# Reshaping a nanobody against the OX-2 membrane glycoprotein

The starting design is a nanobody set against the Ig-like V-type domain of human OX-2 membrane glycoprotein (CD200).

Target sequence: QVQVVTQDEREQLYTPASLKCSLQNAQEALIVTWQKKKAVSPENMVTFSENHGVVIQPAYKDKINITQLGLQNSTITFWNITLEDEGCYMCLFNTFGFGKISGTACLTVYV

Starting nanobody: EVQLVESGGGLVQPGRSLTLSCAASGFTSGNYVDGWYRQAPGKQRELVAAIYRGRIKYADSVKGRFTISRDNAKNSIYLQMNSLRPEDTALYYCAREDVYDPDLDDEVWGQGTQVTVSS

Predicted starting complex, target first:
């Protein structure tokens, strides 16, 4: 079935880190959303759509941005990672007519 | 409470036309993808047509015969089905999704309306 390809990353504390999601089919996505997985519910970080561009949530404004803009391939970059950034992140593609499709990429931070 | 209610299905002869309606209620203003889907016995549900802002997508099997439209003033989505064929026989559903809501389970589906095309 339709899949999103991700890759877990292991990066050194206080360096940049990037997470990437690739939508594996020809389905057209309208919006991509990056979320941090949390115990209760995911926390929105940033969205990209052609209608609204990049919209970063206030808590993440100086922490991340989308560095690969697109609706088939999306990359977020953390500028300077800390131990609090360790965890799993979800990219969510809202496809035109085929619902939401997601992938998970986890970041491990080492000293 | 958000709700989608389909109507307009029935039994028709091949070559005839039907118009399906989907009444939406309880939704706030938003950026919705609306679509018509169908499921024939023993088959998986498939997209028939979808509409988002000014963009429309059709399944290849219905292109040129079916037309989707949306009337925001009436909160309704329509599917005009012309030149109906026996293979169009299915339970037809409308569905709505807010494209800015990242919740994976926020799609709203109607109960479905049966379209049967036979001699």
């Amino acid at each position: 079935q339709v899949q999103v390809v991700t890759q877990d990353e292991r990066e050194q504390l206080y360096t940049p880190a990037s997470l990437k999601c690739s939508l594996q089919n020809a389905q057209e996505a309208l919006i991509v959303t990056w979320q941090k997985k949390k115990a209760v519910s995911p926390e929105n970080m940033v969205t990209f759509s052609e209608n609204h561009g990049v919209v970063i949530q206030p808590a993440y404004k100086d922490k991340i941005n989308i560095t690969q803009l697109g609706l088939q391939n999306s990359t977020i970059t953390f500028w300077n990672i800390t131990l609090e950034d360790e965890g799993c992140y979800m990219c969510l593609f809202n496809t035109f007519g085929f619902g939401k499709i997601s992938g998970t990429a986890c970041l491990t931070v080492y000293v | 409470e958000v709700q989608l209610v389909e109507s307009g299905g029935g039994l028709v002869q091949p070559g005839r036309s039907l118009t399906l309606s989907c009444a939406a209620s309880g939704f706030t203003s938003g950026n919705y993808v609306d679509g018509w889907y169908r499921q024939a016995p023993g088959k998986q549900r498939e997209l028939v047509a979808a509409i988002y802002r000014g963009r429309i997508k059709y399944a290849d099997s219905v292109k040129g015969r079916f037309t989707i439209s949306r009337d925001n003033a009436k909160n309704s989505i329509y599917l005009q089905m012309n030149s109906l064929r026996p293979e169009d026989t299915a339970l037809y559903y409308c569905a709505r999704e807010d494209v800015y809501d990242p919740d994976l389970d926020d799609e709203v589906w109607g109960q479905g309306t049966q379209v049967t095309v036979s001699s």

Numbering runs sequentially along each chain, not by an antibody scheme. The nanobody's V33, A50, Y52, R55 and K57 surround F96 in a target loop, while framework residues Y37 and L47 meet neighboring target G97. CDR3 lies across the adjacent strands and touches target K100 through both backbone and side chains.

All structures and effects on binding here are a prediction model's plausible guesses, not measurements. Each trial modifies the template, meaning the best design so far.

## Trial 1: I56T/E97Y/Y100D

Nanobody I56 grazes target F96, E97 forms a salt bridge with target K100, and Y100 hydrogen-bonds to target S49 and H52. Replacing them is predicted to be neutral, so the template stays. Y97 bonds to the backbone of target T95 and D100 to target N51, but the pose shifts and CDR3 loses backbone bonds, perhaps cancelling the gains.

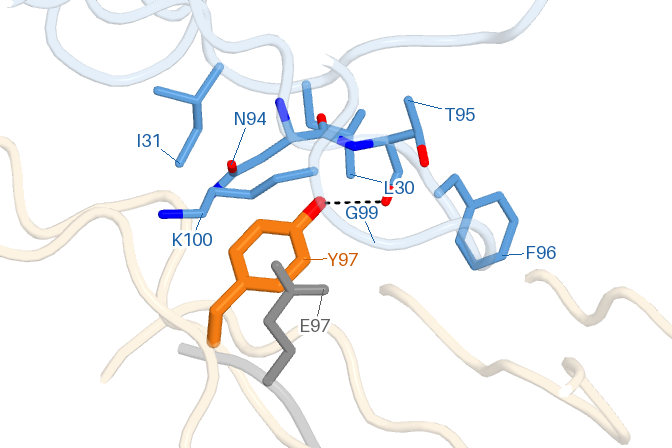
E97Y near target I31, N94 and T95, with the old side chain gray, the new one orange and target residues blue. These views use one predicted model apiece and draw its polar contacts as dashes; the text goes by what most predictions agree on, which may be fewer bonds.

## Trial 2: P102S/E107I

In CDR3, P102 rests on target N44 and E107 brushes target G99. This pair is predicted to be harmful and is dropped. Neither new side chain makes much contact, and nanobody K57 loses its bond to the backbone of target F96, a distant effect with no obvious cause.

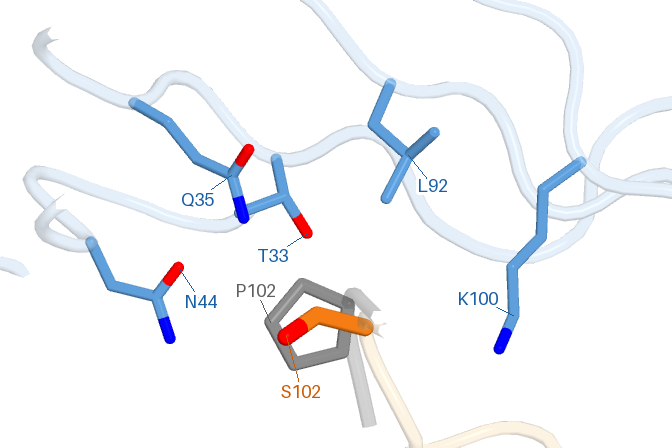
P102S beside target Q35, N44 and L92.

## Trial 3: K57M/V99T

Nanobody K57 lies against target F96 and bonds to its backbone, while V99 touches target I31. The substitutions are predicted to be strongly deleterious, and no reliable pose emerges. Methionine cannot donate lysine's hydrogen bond, a plausible cause, though V99T may contribute.

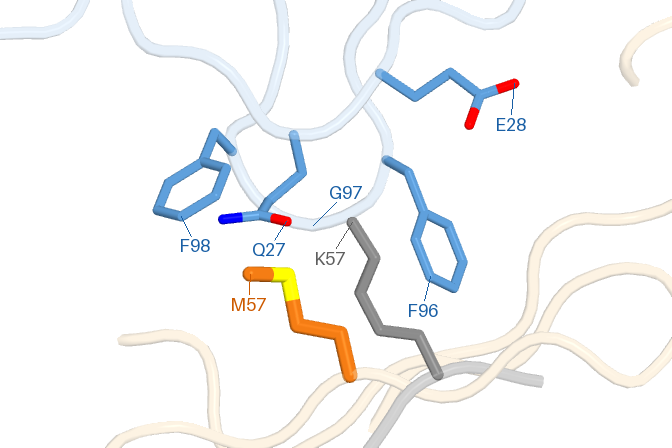
K57M near target E28 and F96.

## Trial 4: Y100E/P102T

The template's Y100 leans on target I31 and H52, and its P102 on target N44. The change is predicted to be harmless, but is not adopted. T102 finds target T33 and L92, possibly offsetting the lost aromatic contacts and a broken salt bridge between nanobody E97 and target K100.

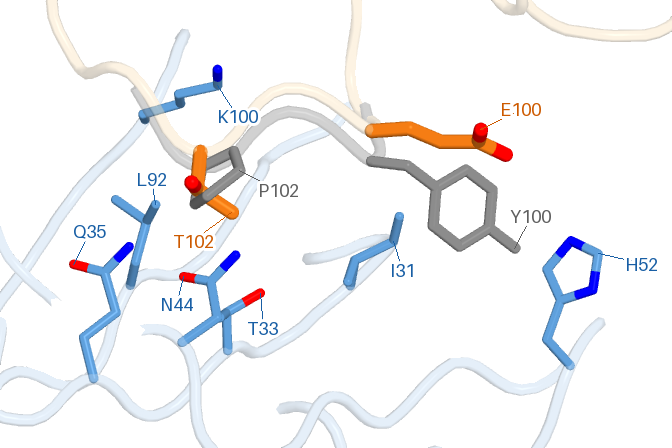
P102T and Y100E with target I31, T33, H52 and L92.

## Trial 5: Y52L/K57G/V99L

Nanobody Y52 and K57 flank target F96, and V99 sits against target I31. Together these substitutions are predicted to be very harmful. The nanobody has no convincing placement, perhaps because removing both a ring and a long side chain leaves target F96 poorly enclosed.

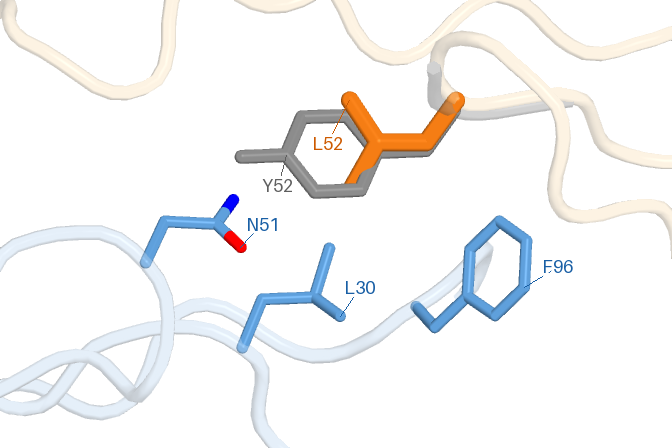
Y52L, laid onto the template's pose, near target L30, N51 and F96.

## Trial 6: R55S/V99Y/L104N

Nanobody R55 pairs with target E28, V99 touches target I31, and L104 covers target L92 and K100. The result is predicted to be severely deleterious, with no dependable pose. The lost charge pair, crowding by tyrosine or reduced hydrophobic contact could each be responsible.

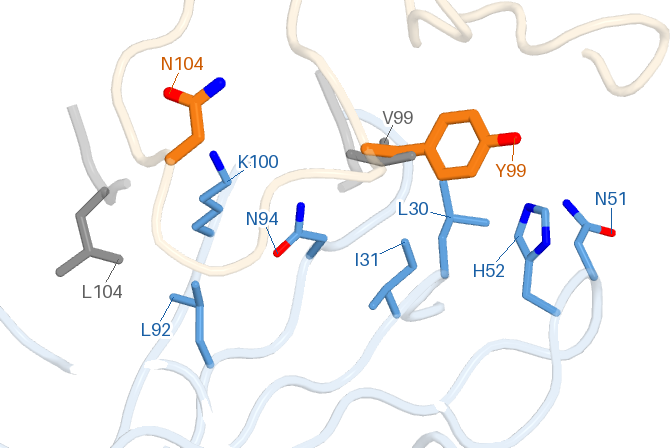
V99Y and L104N, laid onto the template's pose, with target I31, L92 and K100.

## Trial 7: Y52W/P102T/E107T

Nanobody Y52 contacts target L30 and F96, P102 meets target N44, and E107 skims target G99. This combination is predicted to be neutral and is set aside. Tryptophan keeps tyrosine's partners, suggesting room for a larger ring. T102 adds a hydrogen bond to target N44, while T107 makes no lasting contact.

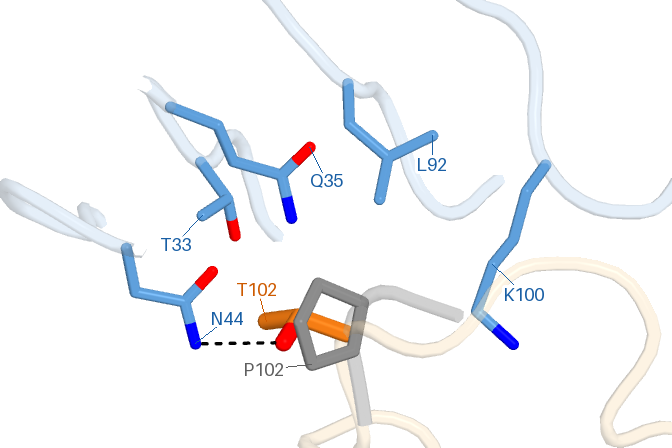
P102T among target T33, N44 and L92.

## Trial 8: E97Y/Y100D/P102T

These substitutions alter the nanobody's salt bridge to target K100, its ring against target H52 and its proline on target N44. They are predicted to be harmless, leaving the template unchanged. T102 bonds to target Q35 and N44, and nanobody D101 now pairs with target K100, which may compensate for losing E97.

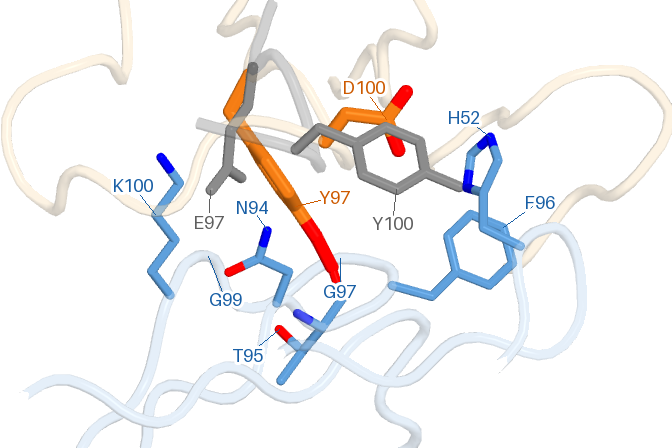
E97Y and Y100D near target H52, T95 and G99.

## Trial 9: V99L/Y100D/D106G

Nanobody V99 and Y100 share target I31, and D106 forms a salt bridge with target K100. The effect is predicted to be neutral, and nothing is carried forward. L99 spreads over target L30, I31 and N94. That packing may balance a disengaged D100 and the lost salt bridges to target K100.

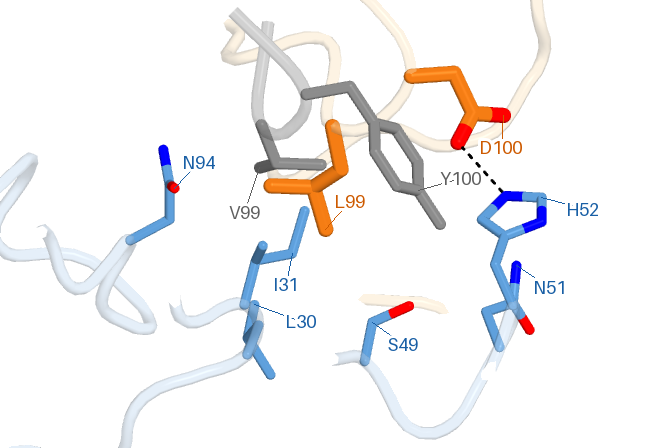
V99L and Y100D with target L30, I31, H52 and N94.

## Trial 10: Y52W/E97M/L104E

Nanobody Y52 lies on target L30 and F96, E97 pairs with target K100, and L104 touches target L92 and K100. The set is predicted to be beneficial and becomes the template.

W52 keeps the same partners, M97 stretches along target N94, G99 and K100, and E104 contacts target M90 and L92 while hydrogen-bonding to target S102. Nanobody D101 also gains a backbone bond to target N94. Flexible methionine may fit this surface well, and glutamate offers both a packing stem and a polar tip, but their contributions cannot be separated.

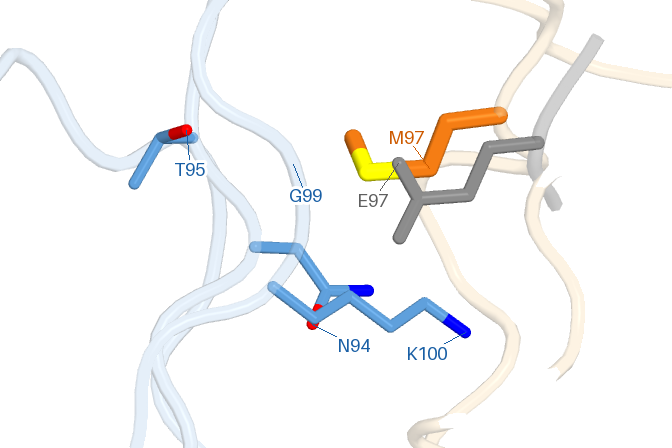
E97M beside target N94, G99 and K100.

## Trial 11: R55K/M97L

Nanobody R55 engages target E28 and F96, while M97 runs along target N94, G99 and K100. These chemically conservative swaps are predicted to be very harmful. K55 keeps the salt bridge, but L97 no longer packs against target N94. Hydrogen bonds from nanobody K57 to target F96 and from nanobody D101 to target N94 also disappear, suggesting that side-chain shape supports neighboring contacts.

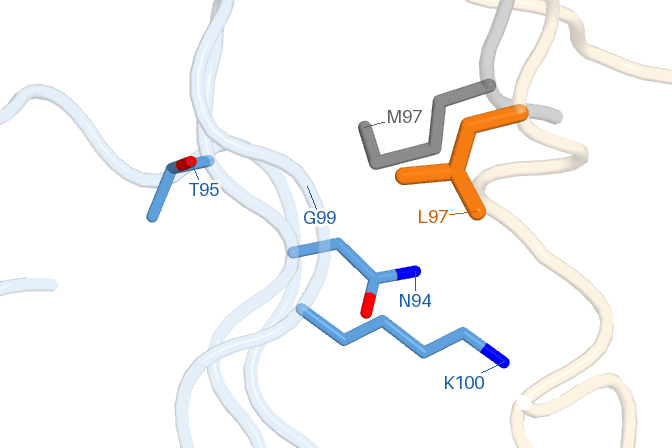
M97L near target N94, G99 and K100.

## Trial 12: A50G/R55L/K57R

All three CDR2 residues touch target F96, and in this template both R55 and K57 pair with target E28. Changing them is predicted to be strongly deleterious, and the pose becomes uncertain. Arginine preserves the charge at 57, but the lost charge at 55 and thinner packing may undermine the pocket.

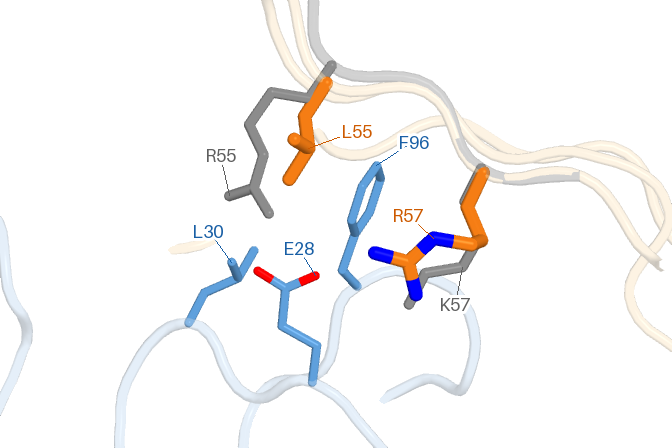
K57R and R55L, laid onto the template's pose, with target E28, L30 and F96.

## Trial 13: P102S/D106S

Nanobody P102 now only grazes the patch around target Q35 and N44, and D106 scarcely reaches target K100. The two serines are predicted to be helpful and join the template. Nanobody S102 bonds to target N44 and makes a backbone bond with target Q35, while S106 bonds to target K100. P102S lacks these bonds in trial 2, so its value probably depends on its surroundings.

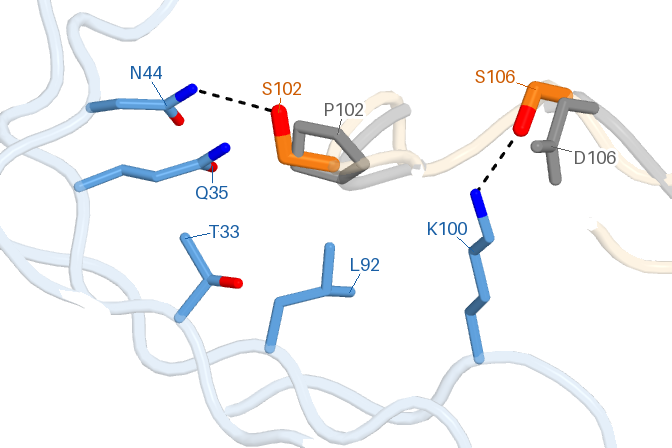
P102S and D106S with target Q35, N44 and K100.

## Trial 14: R53Y/D103E

Nanobody R53 lightly touches target N51, and D103 makes a backbone bond with target K100. This pair is predicted to be neutral and is not retained. Y53 finds no stable partner, and E103 preserves the backbone bond, which presumably depends little on side-chain length.

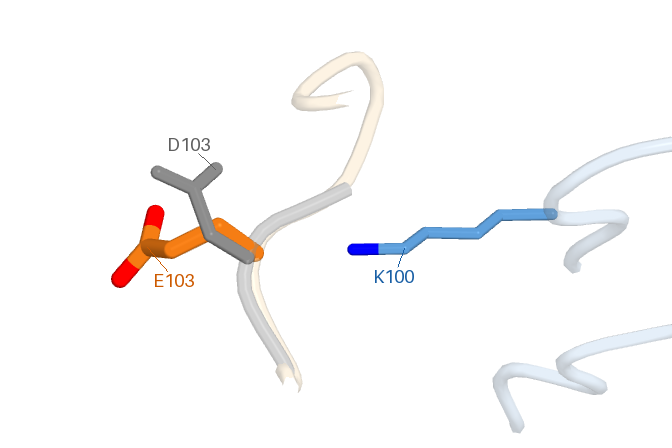
D103E beside target K100.

## Trial 15: M97Y/V99I/Y100L

Nanobody M97 lines target N94, G99 and K100, V99 meets target L30, and Y100 engages target I31, N51 and H52. The substitutions are predicted to be deleterious. Y97 bonds extensively to the target backbone, yet L100 makes little contact and nanobody D101 loses its bond to target N94. Earlier trials tolerate replacing Y100, so that loss alone is an incomplete explanation.

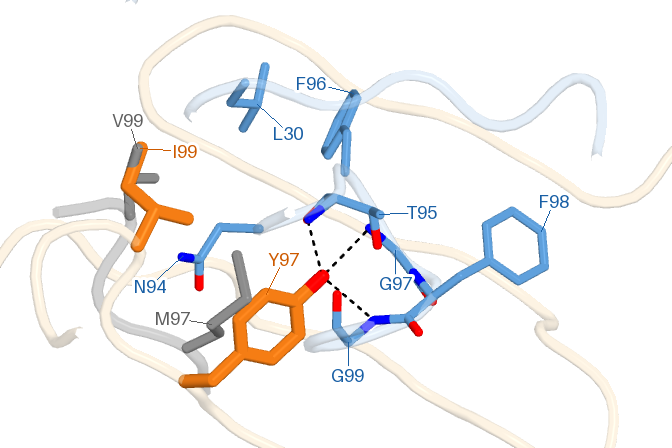
M97Y and V99I near target L30, N94, T95 and G99.

## Trial 16: D98Y/S102N/S106E

Nanobody D98 skims target N94 and K100, its S102 bonds to target Q35 and N44, and its S106 to target K100. This variant is predicted to be very harmful. Y98 gains a backbone bond to target N94, but N102 loses target Q35 and E106 disengages. Nanobody M97 also sheds packing and K57 its salt bridge, so the bulkier residues may unsettle the wider interface.

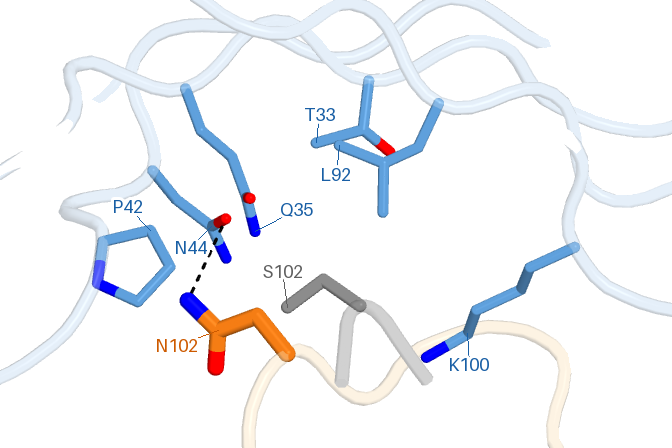
S102N among target T33, Q35 and N44.

## Trial 17: W52M/K57I/S102V

The nanobody's W52 and K57 border target F96, and its S102 bonds to target Q35 and N44. Replacing them is predicted to be severely deleterious, with no trustworthy pose. Isoleucine and valine cannot form side-chain hydrogen bonds, and methionine lacks a ring, so both ends of the interface probably suffer.

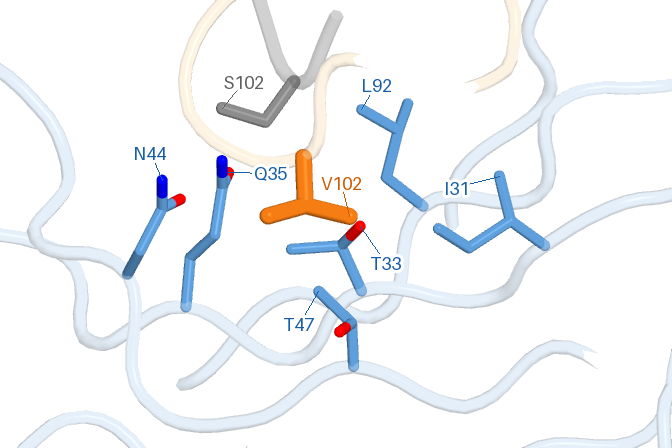
S102V, laid onto the template's pose, near target T33, Q35 and N44.

## Trial 18: D101S/S106D/E107I

Nanobody D101 has a salt bridge to target K100, S106 hydrogen-bonds to that lysine, and E107 brushes it. The combination is predicted to be beneficial and is kept. S101 retains the backbone bonds to target N94 and K100, the restored D106 supplies the salt bridge, and I107 settles against target G99 and K100. Relocating the charge while adding nonpolar cover may suit lysine's charged tip and hydrocarbon stem, although trial 2 shows that E107I is no guarantee of improvement.

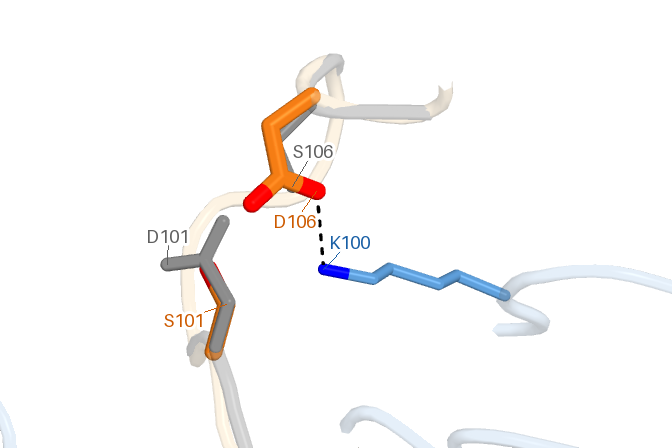
D101S and S106D around target K100.

## The final design and what this target wants

The best design overall: EVQLVESGGGLVQPGRSLTLSCAASGFTSGNYVDGWYRQAPGKQRELVAAIWRGRIKYADSVKGRFTISRDNAKNSIYLQMNSLRPEDTALYYCARMDVYSSDEDDIVWGQGTQVTVSS

It carries Y52W/E97M/D101S/P102S/L104E/E107I and is predicted to be far better than the start, with a confidently modelled interface.

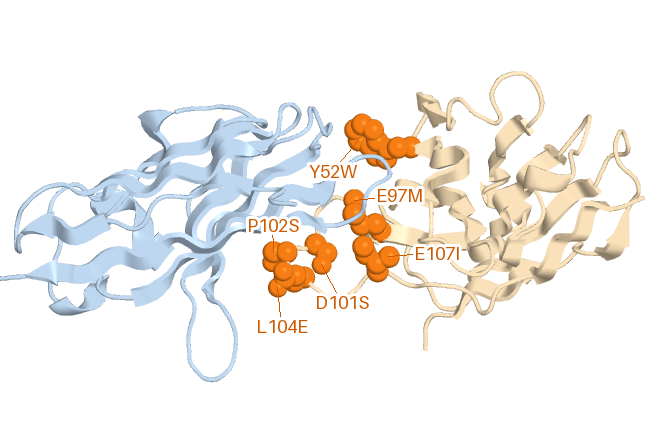
The final complex, with the target pale blue, the nanobody pale orange and side chains that differ from the start as orange spheres.

The predictions favor a pocket around target F96, built from small nanobody residues at 33 and 50, an aromatic at 52, and R55 and K57, which also pair with target E28. Framework Y37 and L47 hold the adjoining target loop.

In CDR3, they favor methionine at 97, an aliphatic residue at 99, a small hydroxyl side chain at 102 facing target Q35 and N44, and glutamate at 104. Target K100 is best served by backbone bonds from nanobody positions 101 and 103, an aspartate at 106 and nonpolar contact from 107. Nanobody positions 53 and 100 appear more forgiving.

The predictions argue against disturbing nanobody R55 or K57, since every variant that does so fares much worse, and against adding bulk at 98, 102 and 106 together. Because the substitutions come in groups, these preferences are best read as combinations that fit together.